User: The target is the Flavobacteriia UPF0102 protein F8C82_14500: MKNTKQNIGSEGENLAATHLKSLGYEIIGRNLRIKNDELDILAKDGEMLVFVEVKTRVSDTYGVPEDFVNYQKEQHMIRFAENYIFENDWRGESRFDIVAVHYQGRNTVLRHIVDAFYPSA
The starting binder is a nanobody: QVQLQESGGGLVQPGGSLRLSCAASGSISGNLAMGWYRQAPGKQREQVATIAQDGSADYADSVKGRFTISRDNAKNTVYLQMNSLKPEDTAVYYCNAMGLESILWGVWSWGQGTQVTVSS

The predicted pose of the binder on its target:
Amino acid sequence: MKNTKQNIGSEGENLAATHLKSLGYEIIGRNLRIKNDELDILAKDGEMLVFVEVKTRVSDTYGVPEDFVNYQKEQHMIRFAENYIFENDWRGESRFDIVAVHYQGRNTVLRHIVDAFYPSA
Amino acid sequence: QVQLQESGGGLVQPGGSLRLSCAASGSISGNLAMGWYRQAPGKQREQVATIAQDGSADYADSVKGRFTISRDNAKNTVYLQMNSLKPEDTAVYYCNAMGLESILWGVWSWGQGTQVTVSS
Repeated sequence: MKNTKQNIGSEGENLAATHLKSLGYEIIGRNLRIKNDELDILAKDGEMLVFVEVKTRVSDTYGVPEDFVNYQKEQHMIRFAENYIFENDWRGESRFDIVAVHYQGRNTVLRHIVDAFYPSA
Repeated sequence: QVQLQESGGGLVQPGGSLRLSCAASGSISGNLAMGWYRQAPGKQREQVATIAQDGSADYADSVKGRFTISRDNAKNTVYLQMNSLKPEDTAVYYCNAMGLESILWGVWSWGQGTQVTVSS
């Protein structure tokens, strides 16, 4: 990964990264860039390469977390993954996850959506 | 539901030290990740350090070598030893903890914060 610009992670991304580590994931990188595509967190779950996007909502809004679980395919993540896999000659399995983070008063609700979408053929 | 109480903040001279404590209580189940965040006036709250149940720790670059996070699992308490304090460390320090409801659903609880002021 040569063109990655390390950013100071947002609070939501830090909470998500800590969540993933607590489940035993290895964090490979954060705030990665390849060309014009970005990825919030790149991790491994055992032998599985996991491309993670973090979605955050801040407020007392009554919106339910299920808005975070019906995600459309995200082209920038797919392009990032294709380039990353090619550049690193990754031969194993991979998947796309979403971590939804919702701030509610003095609690922050986190929902990890495994296999949130698949790239189209 | 995890409840958190911070203590140990105060006023200190540059180069000084402080030790923060945060005790977790309430409904504690499974592994509990704990950490310290801080918020200086006019800035976003930022991660300082986190510690897993097994004692493995991560630190923000700005505090590496000066701050040490540790935990006492018997007391469900996390500590932050802050050495070589600088004016830039002035902030409200918040403890947080995550109790998992499931592998896919969790709640991060936050303390009310404790003020640390570093000034000459």
Where do they meet?

Reply: The nanobody's CDR3 pairs backbone to backbone with the target strand spanning N107 to H112, and joins framework residues in covering a helical face from E11 to L23. Numbering is sequential along each chain. All structures and binding effects here are computed, not measured.

User: Taking that nanobody as the baseline, what about L to G at position 100, L to K at position 104 and S to N at position 109?

Reply: Binder L100 grazes target H19 and L23, L104 packs against H112 and bonds to its backbone, and S109 hydrogen-bonds to N107. Computed binding holds level, so the baseline stays. G100 loses contact and N109 only brushes N107, but K104 keeps the backbone bond, suggesting that the lost side-chain contacts are dispensable.

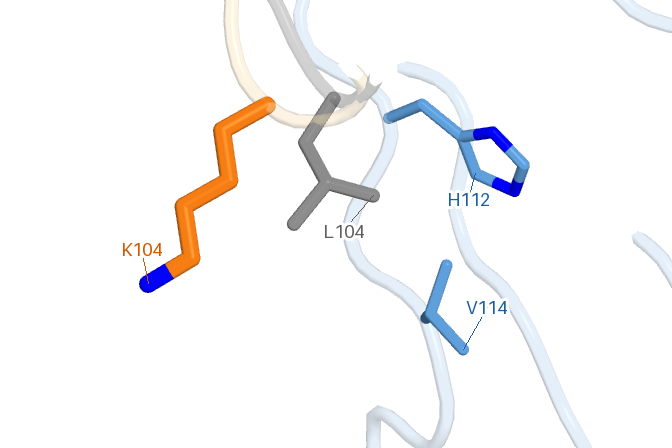
L to K at position 104 near target H112 and V114, with the old side chain gray, the new one orange and target residues blue. In every panel, a dashed line is a polar contact in that particular model; the description keeps to bonds found in a majority of the models.

User: And L to P at position 100, I to V at position 103 and G to D at position 106?

Reply: Besides L100's light contacts, binder I103 rests on target L23, and G106 pairs with the L110 backbone. The modelled interface deteriorates sharply, leaving no reliable pose. Proline might distort the loop, or aspartate carry a burial cost, but the three effects cannot be separated.

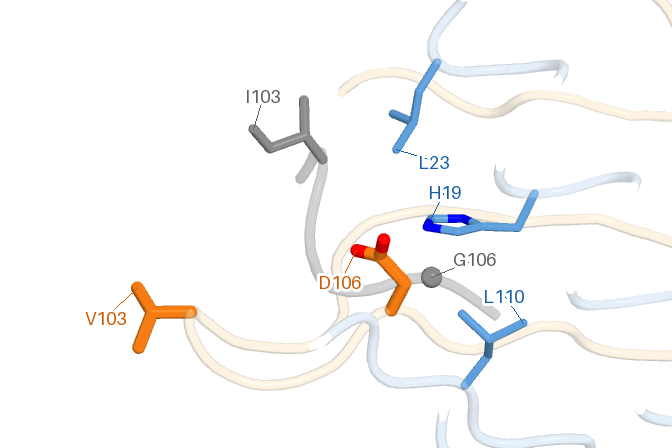
G to D at position 106 and I to V at position 103, with target H19, L23 and L110.

User: How about L to N at position 104 and S to P at position 109?

Reply: These binder residues hold target H112 and N107, respectively. The mutant is predicted to diminish binding greatly, and its placement is uncertain. Proline may disturb the strand pairing on either side of position 109, though asparagine could contribute.

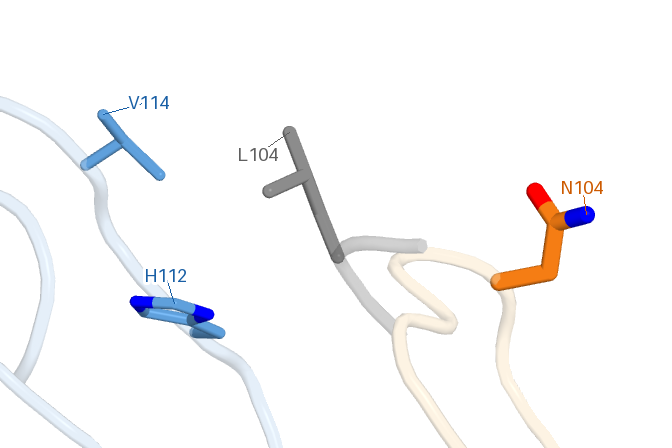
L to N at position 104, overlaid on the baseline pose, with target H112 and V114.

User: What follows from A to G at position 33 and V to L at position 107?

Reply: Binder A33, in CDR1, skims target T18, while V107 lies against N107. Computed binding goes down steeply, with no trustworthy pose. Valine suits strands better than leucine, and glycine adds flexibility, so either substitution could loosen the binding surface.

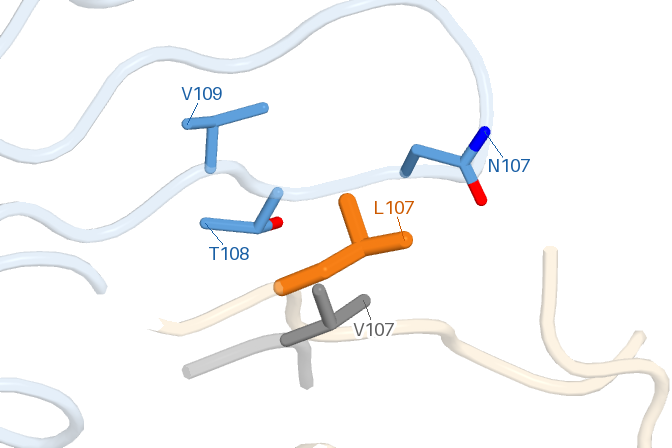
V to L at position 107, with target N107, T108 and V109.

User: Consider I to P at position 103 and G to S at position 106.

Reply: Binder I103 covers target L23, and G106 offers L110 only backbone. The modelled interaction gets much stronger, making this the baseline. S106 keeps the pairing and adds a hydrogen bond to H19, P103 lightly touches H19, L23 and H112, and binder L100 settles onto L23. The new bond and a stiffer loop may both help.

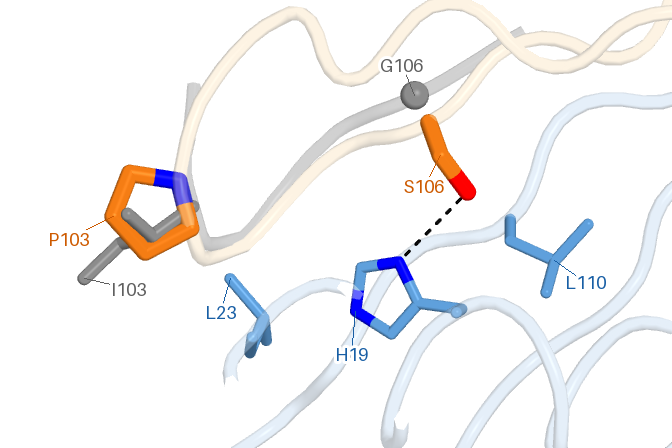
G to S at position 106 and I to P at position 103, with target H19, L23 and L110.

User: What about D to N at position 58, L to H at position 104 and S to G at position 106?

Reply: Binder D58, in CDR2, forms a salt bridge with target K21, L104 holds H112, and S106 bonds to H19 and L110. The modelled interface deteriorates severely, and no dependable pose emerges. Removing both the charge and the hydroxyl plausibly costs two anchors, while histidine's part is unclear.

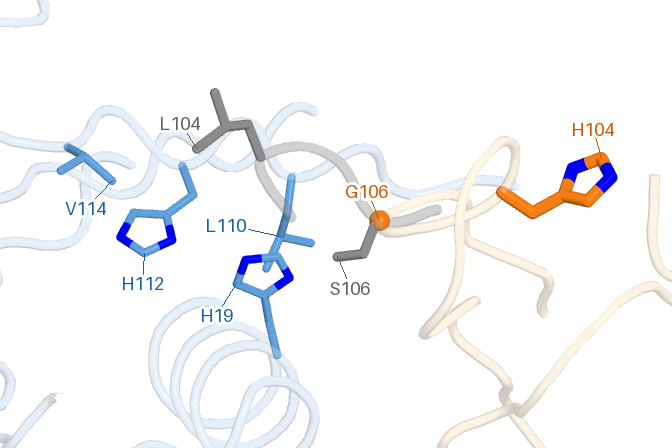
L to H at position 104 and S to G at position 106, overlaid on the baseline pose, with target H19, L110, H112 and V114.

User: And P to R at position 103 with W to L at position 108?

Reply: Binder P103 sits lightly by target H19, L23 and H112, while W108 covers L15, T18 and T108. Computed binding goes far down. The pose shifts: R103 meets L23, L108 loses T18, and framework Y37 and Q47 lose their helix packing. Leucine may be too small to fill the space between helix and strand.

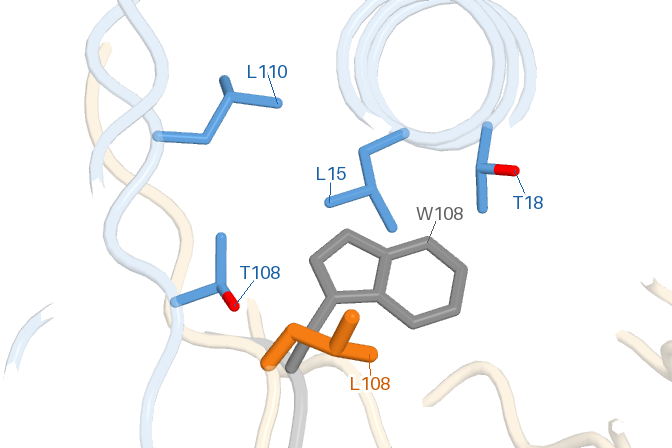
W to L at position 108, with target L15, T18, T108 and L110.

User: How do P to L at position 103 and L to I at position 104 fare?

Reply: Binder P103 makes only glancing contacts, and L104 holds target H112. This pair is predicted to diminish binding. The new residues touch the same partners, so contacts do not explain it; proline's control of loop shape may be what is missed.

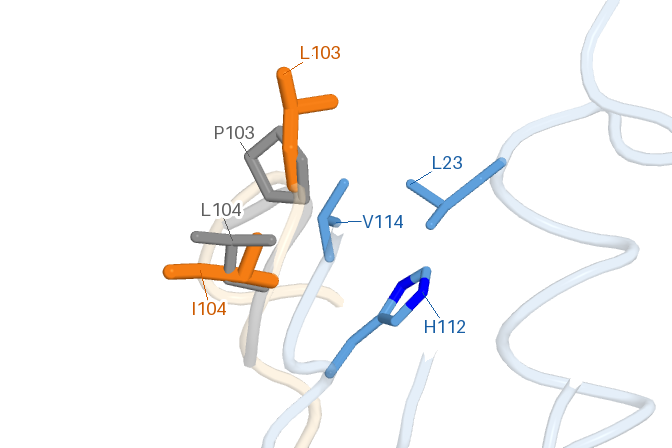
L to I at position 104 and P to L at position 103, with target L23, H112 and V114.

User: What of L to K at position 32 and L to A at position 104?

Reply: Binder L32 has no lasting contact, while L104 meets target H112 through side chain and backbone. The modelled interface improves, and both substitutions enter the baseline. K32 brushes S22, and A104 retains just the backbone bond. Position 104 apparently needs little bulk, though the contacts leave the gain unexplained.

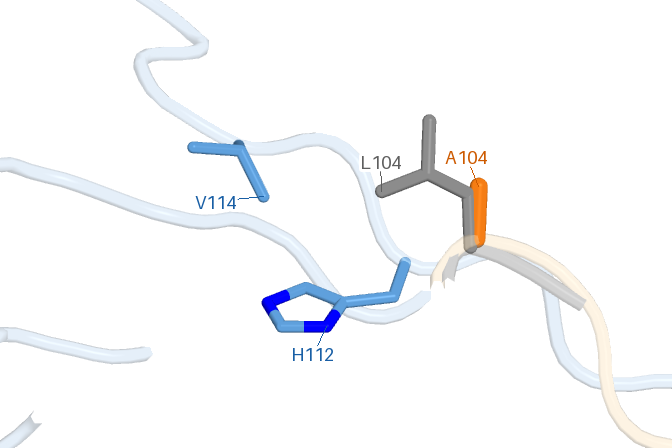
L to A at position 104, with target H112 and V114.

User: Take D to G at position 58 and M to V at position 98.

Reply: Binder D58 pairs with target K21, and M98 grazes T18, H19 and S22. The modelled interaction gets much weaker. Neither replacement keeps steady contact, and binder L100 slips off L23. A new hydrogen bond from binder E101 to S22 does not compensate, suggesting that the helix needs the charge, methionine's reach, or both.

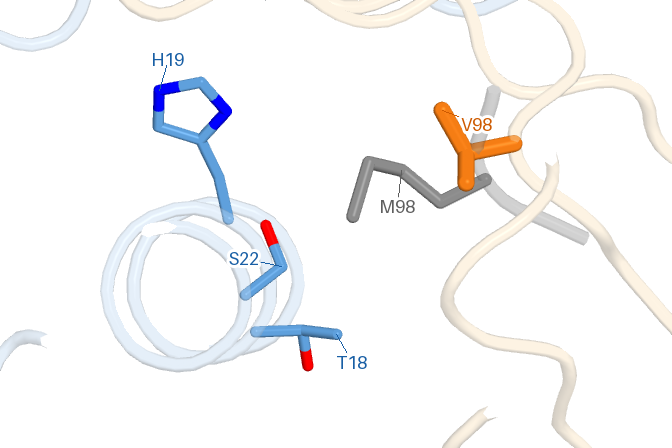
M to V at position 98, with target T18, H19 and S22.

User: What happens with K to N at position 32 and W to K at position 108?

Reply: Binder K32 just reaches target S22, while W108 packs on L15 and T18 and pairs with the T108 backbone. Computed binding goes down drastically, without a credible pose. Putting a charge against the largely nonpolar patch around L15 is the likelier cause.

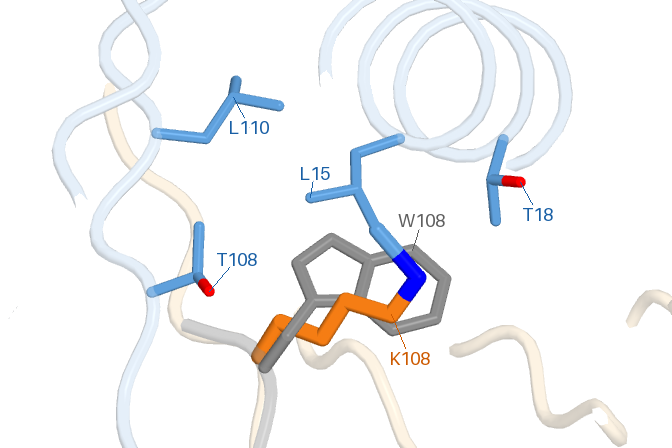
W to K at position 108, with target L15, T18, T108 and L110.

User: And D to E at position 58, W to I at position 105 and W to L at position 108?

Reply: Binder D58 bridges to target K21, W105 lies across V109 and R111, and W108 covers L15 and T18. Together these are predicted to diminish binding substantially. E58 preserves the bridge, but I105 only skims the strand and L108 again loses T18. Reduced packing at both former tryptophans probably contributes.

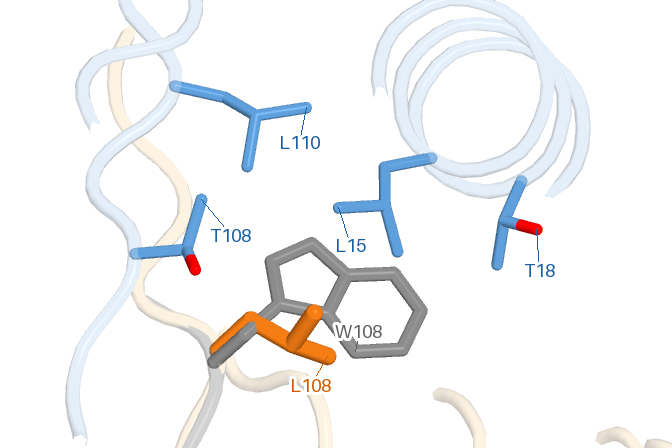
W to L at position 108, with target L15, T18, T108 and L110.

User: What about D to N at position 58 and S to G at position 109?

Reply: Binder D58 supplies the bridge to target K21, whereas S109 now only brushes R106 and N107. The modelled interaction gets weaker. N58 loses K21, and G109 keeps the faint contacts, but binder V107 leaves N107. The missing charge is a plausible cause, although glycine may also loosen the strand.

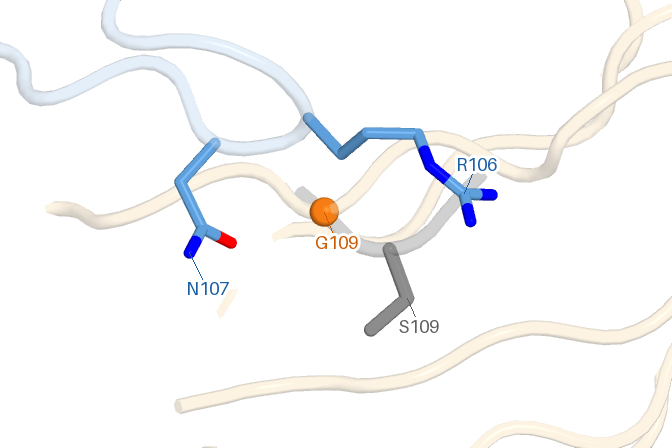
S to G at position 109, with target R106 and N107.

User: Consider N to F at position 31, W to E at position 105 and W to F at position 108.

Reply: Binder N31 has no steady partner, W105 rests on target V109 and R111, and W108 on L15 and T18. The mutant is predicted to boost binding and becomes the baseline. E105 keeps V109 and forms a salt bridge with R111, F108 adds packing on L110, and F31 stays uninvolved. Charge pairing and a better-fitting ring could each contribute.

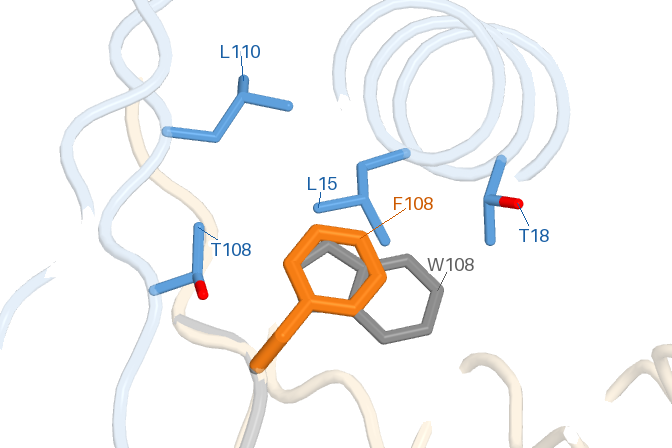
W to F at position 108, with target L15, T18, T108 and L110.

User: How about S to R at position 106 and S to D at position 109?

Reply: Binder S106 engages target H19 and the L110 backbone, and S109 skims R106 and N107. Computed binding goes down. The arginine keeps those bonds and adds one to S22, while D109 remains peripheral, but binder L100 and Q112 lose their packing on L23 and R106. The longer side chain may crowd its neighbors.

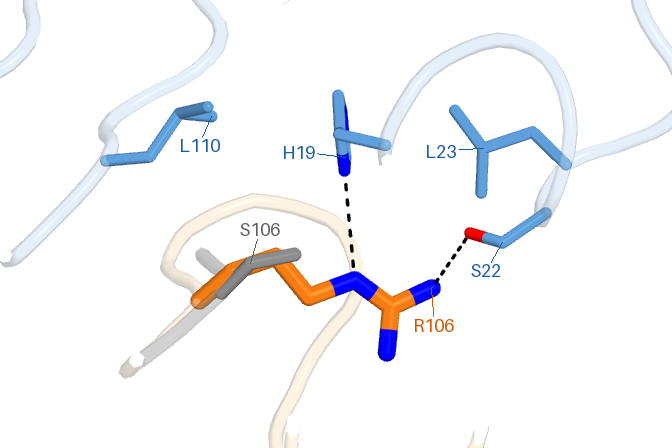
S to R at position 106, with target H19, S22, L23 and L110.

User: And A to R at position 104 with E to N at position 105?

Reply: Binder A104 bonds to the target H112 backbone, and E105 contacts V109 and R111. The modelled interaction is essentially unchanged, so the baseline stands. R104 adds packing on H112 and V114, while N105 gives up the salt bridge. Gain and loss may cancel, or both may be small.

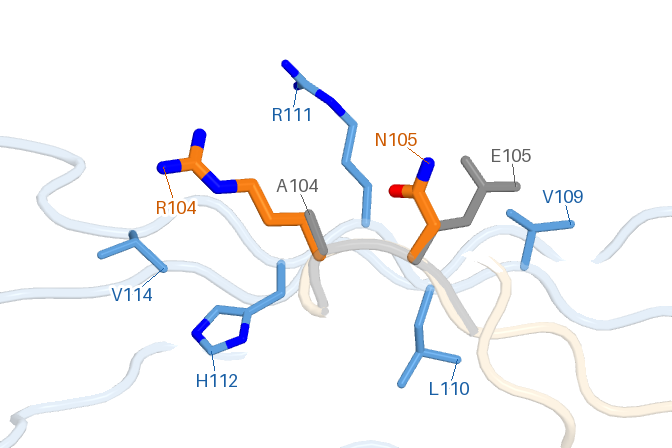
A to R at position 104 and E to N at position 105, with target V109, L110, R111, H112 and V114.

User: What of L to M at position 100 and S to D at position 106?

Reply: Binder L100 leans on target L23, and S106 bonds to H19 and L110. The modelled interface deteriorates. D106 preserves both bonds, but M100 loses steady contact. The lost packing or a partly buried charge could be responsible.

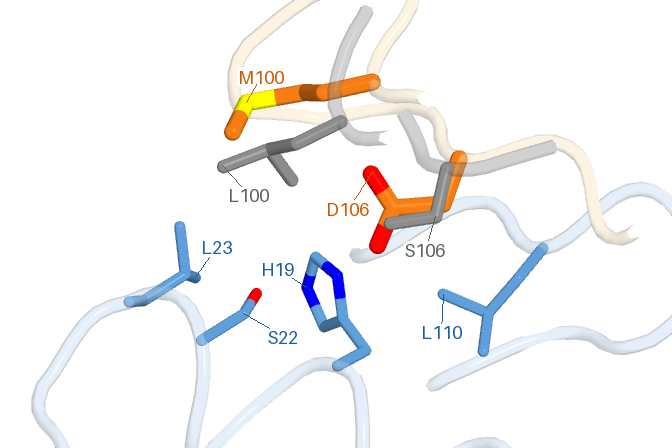
S to D at position 106 and L to M at position 100, with target H19, S22, L23 and L110.

User: What about P to Y at position 103, E to Y at position 105 and F to Q at position 108?

Reply: Binder P103 grazes target H19, L23 and H112, E105 bridges to R111, and F108 packs on L15, T18 and L110. The modelled interaction gets far weaker, with no convincing pose. Losing the proline, the salt bridge and the ring at 108 at once probably undermines both loop shape and packing.

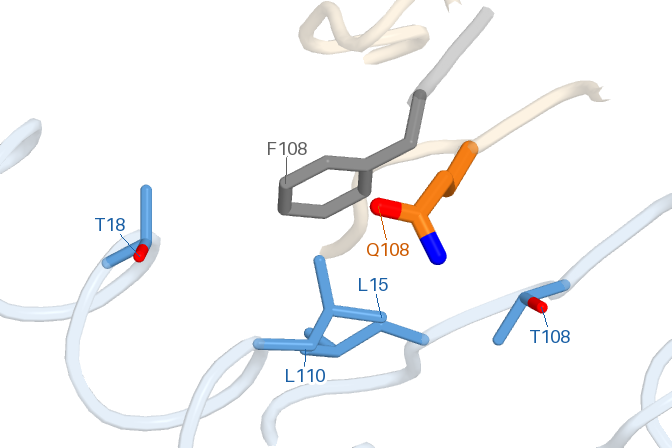
F to Q at position 108, with target L15, T18, T108 and L110.

User: Which design is best overall, and what does this target want?

Reply: The best carries F31, K32, P103, A104, E105, S106 and F108, with a confidently modelled interface and far stronger predicted binding than the start: QVQLQESGGGLVQPGGSLRLSCAASGSISGFKAMGWYRQAPGKQREQVATIAQDGSADYADSVKGRFTISRDNAKNTVYLQMNSLKPEDTAVYYCNAMGLESPAESVFSWGQGTQVTVSS

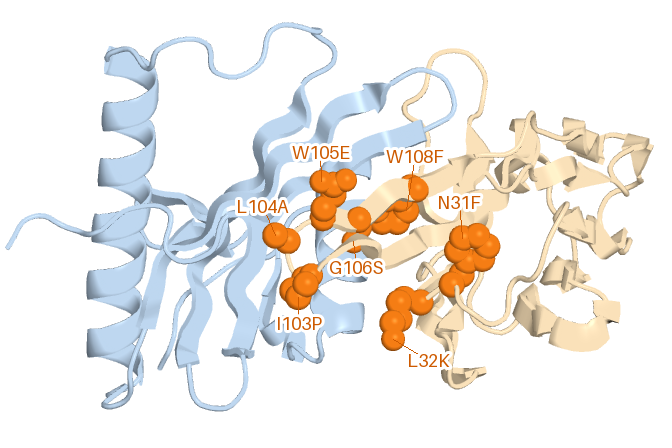
The final complex, with the target pale blue, the binder pale orange and side chains changed from the start as orange spheres.

The predictions favor a CDR3 that extends the target's sheet, with binder positions 104, 106, 108 and 110 bonding to the backbones of H112, L110, T108 and R106. They favor an aromatic ring at 108 against L15 and T18, a small hydroxyl at 106 for H19, and proline at 103. Position 104 accepts varied side chains, and glutamate at 105 suits R111 without appearing essential.

Along the helix, the favored design keeps binder D58 opposite K21, M98 on T18 and H19, and L100 on L23, with framework Y37, R45, Q47 and W110 covering E11, N14 and L15. The predictions argue against leucine or polar residues at 108, charge at 106, a neutral residue at 58, and proline within the paired strand. Because every mutant combines substitutions, each single-position preference remains an inference.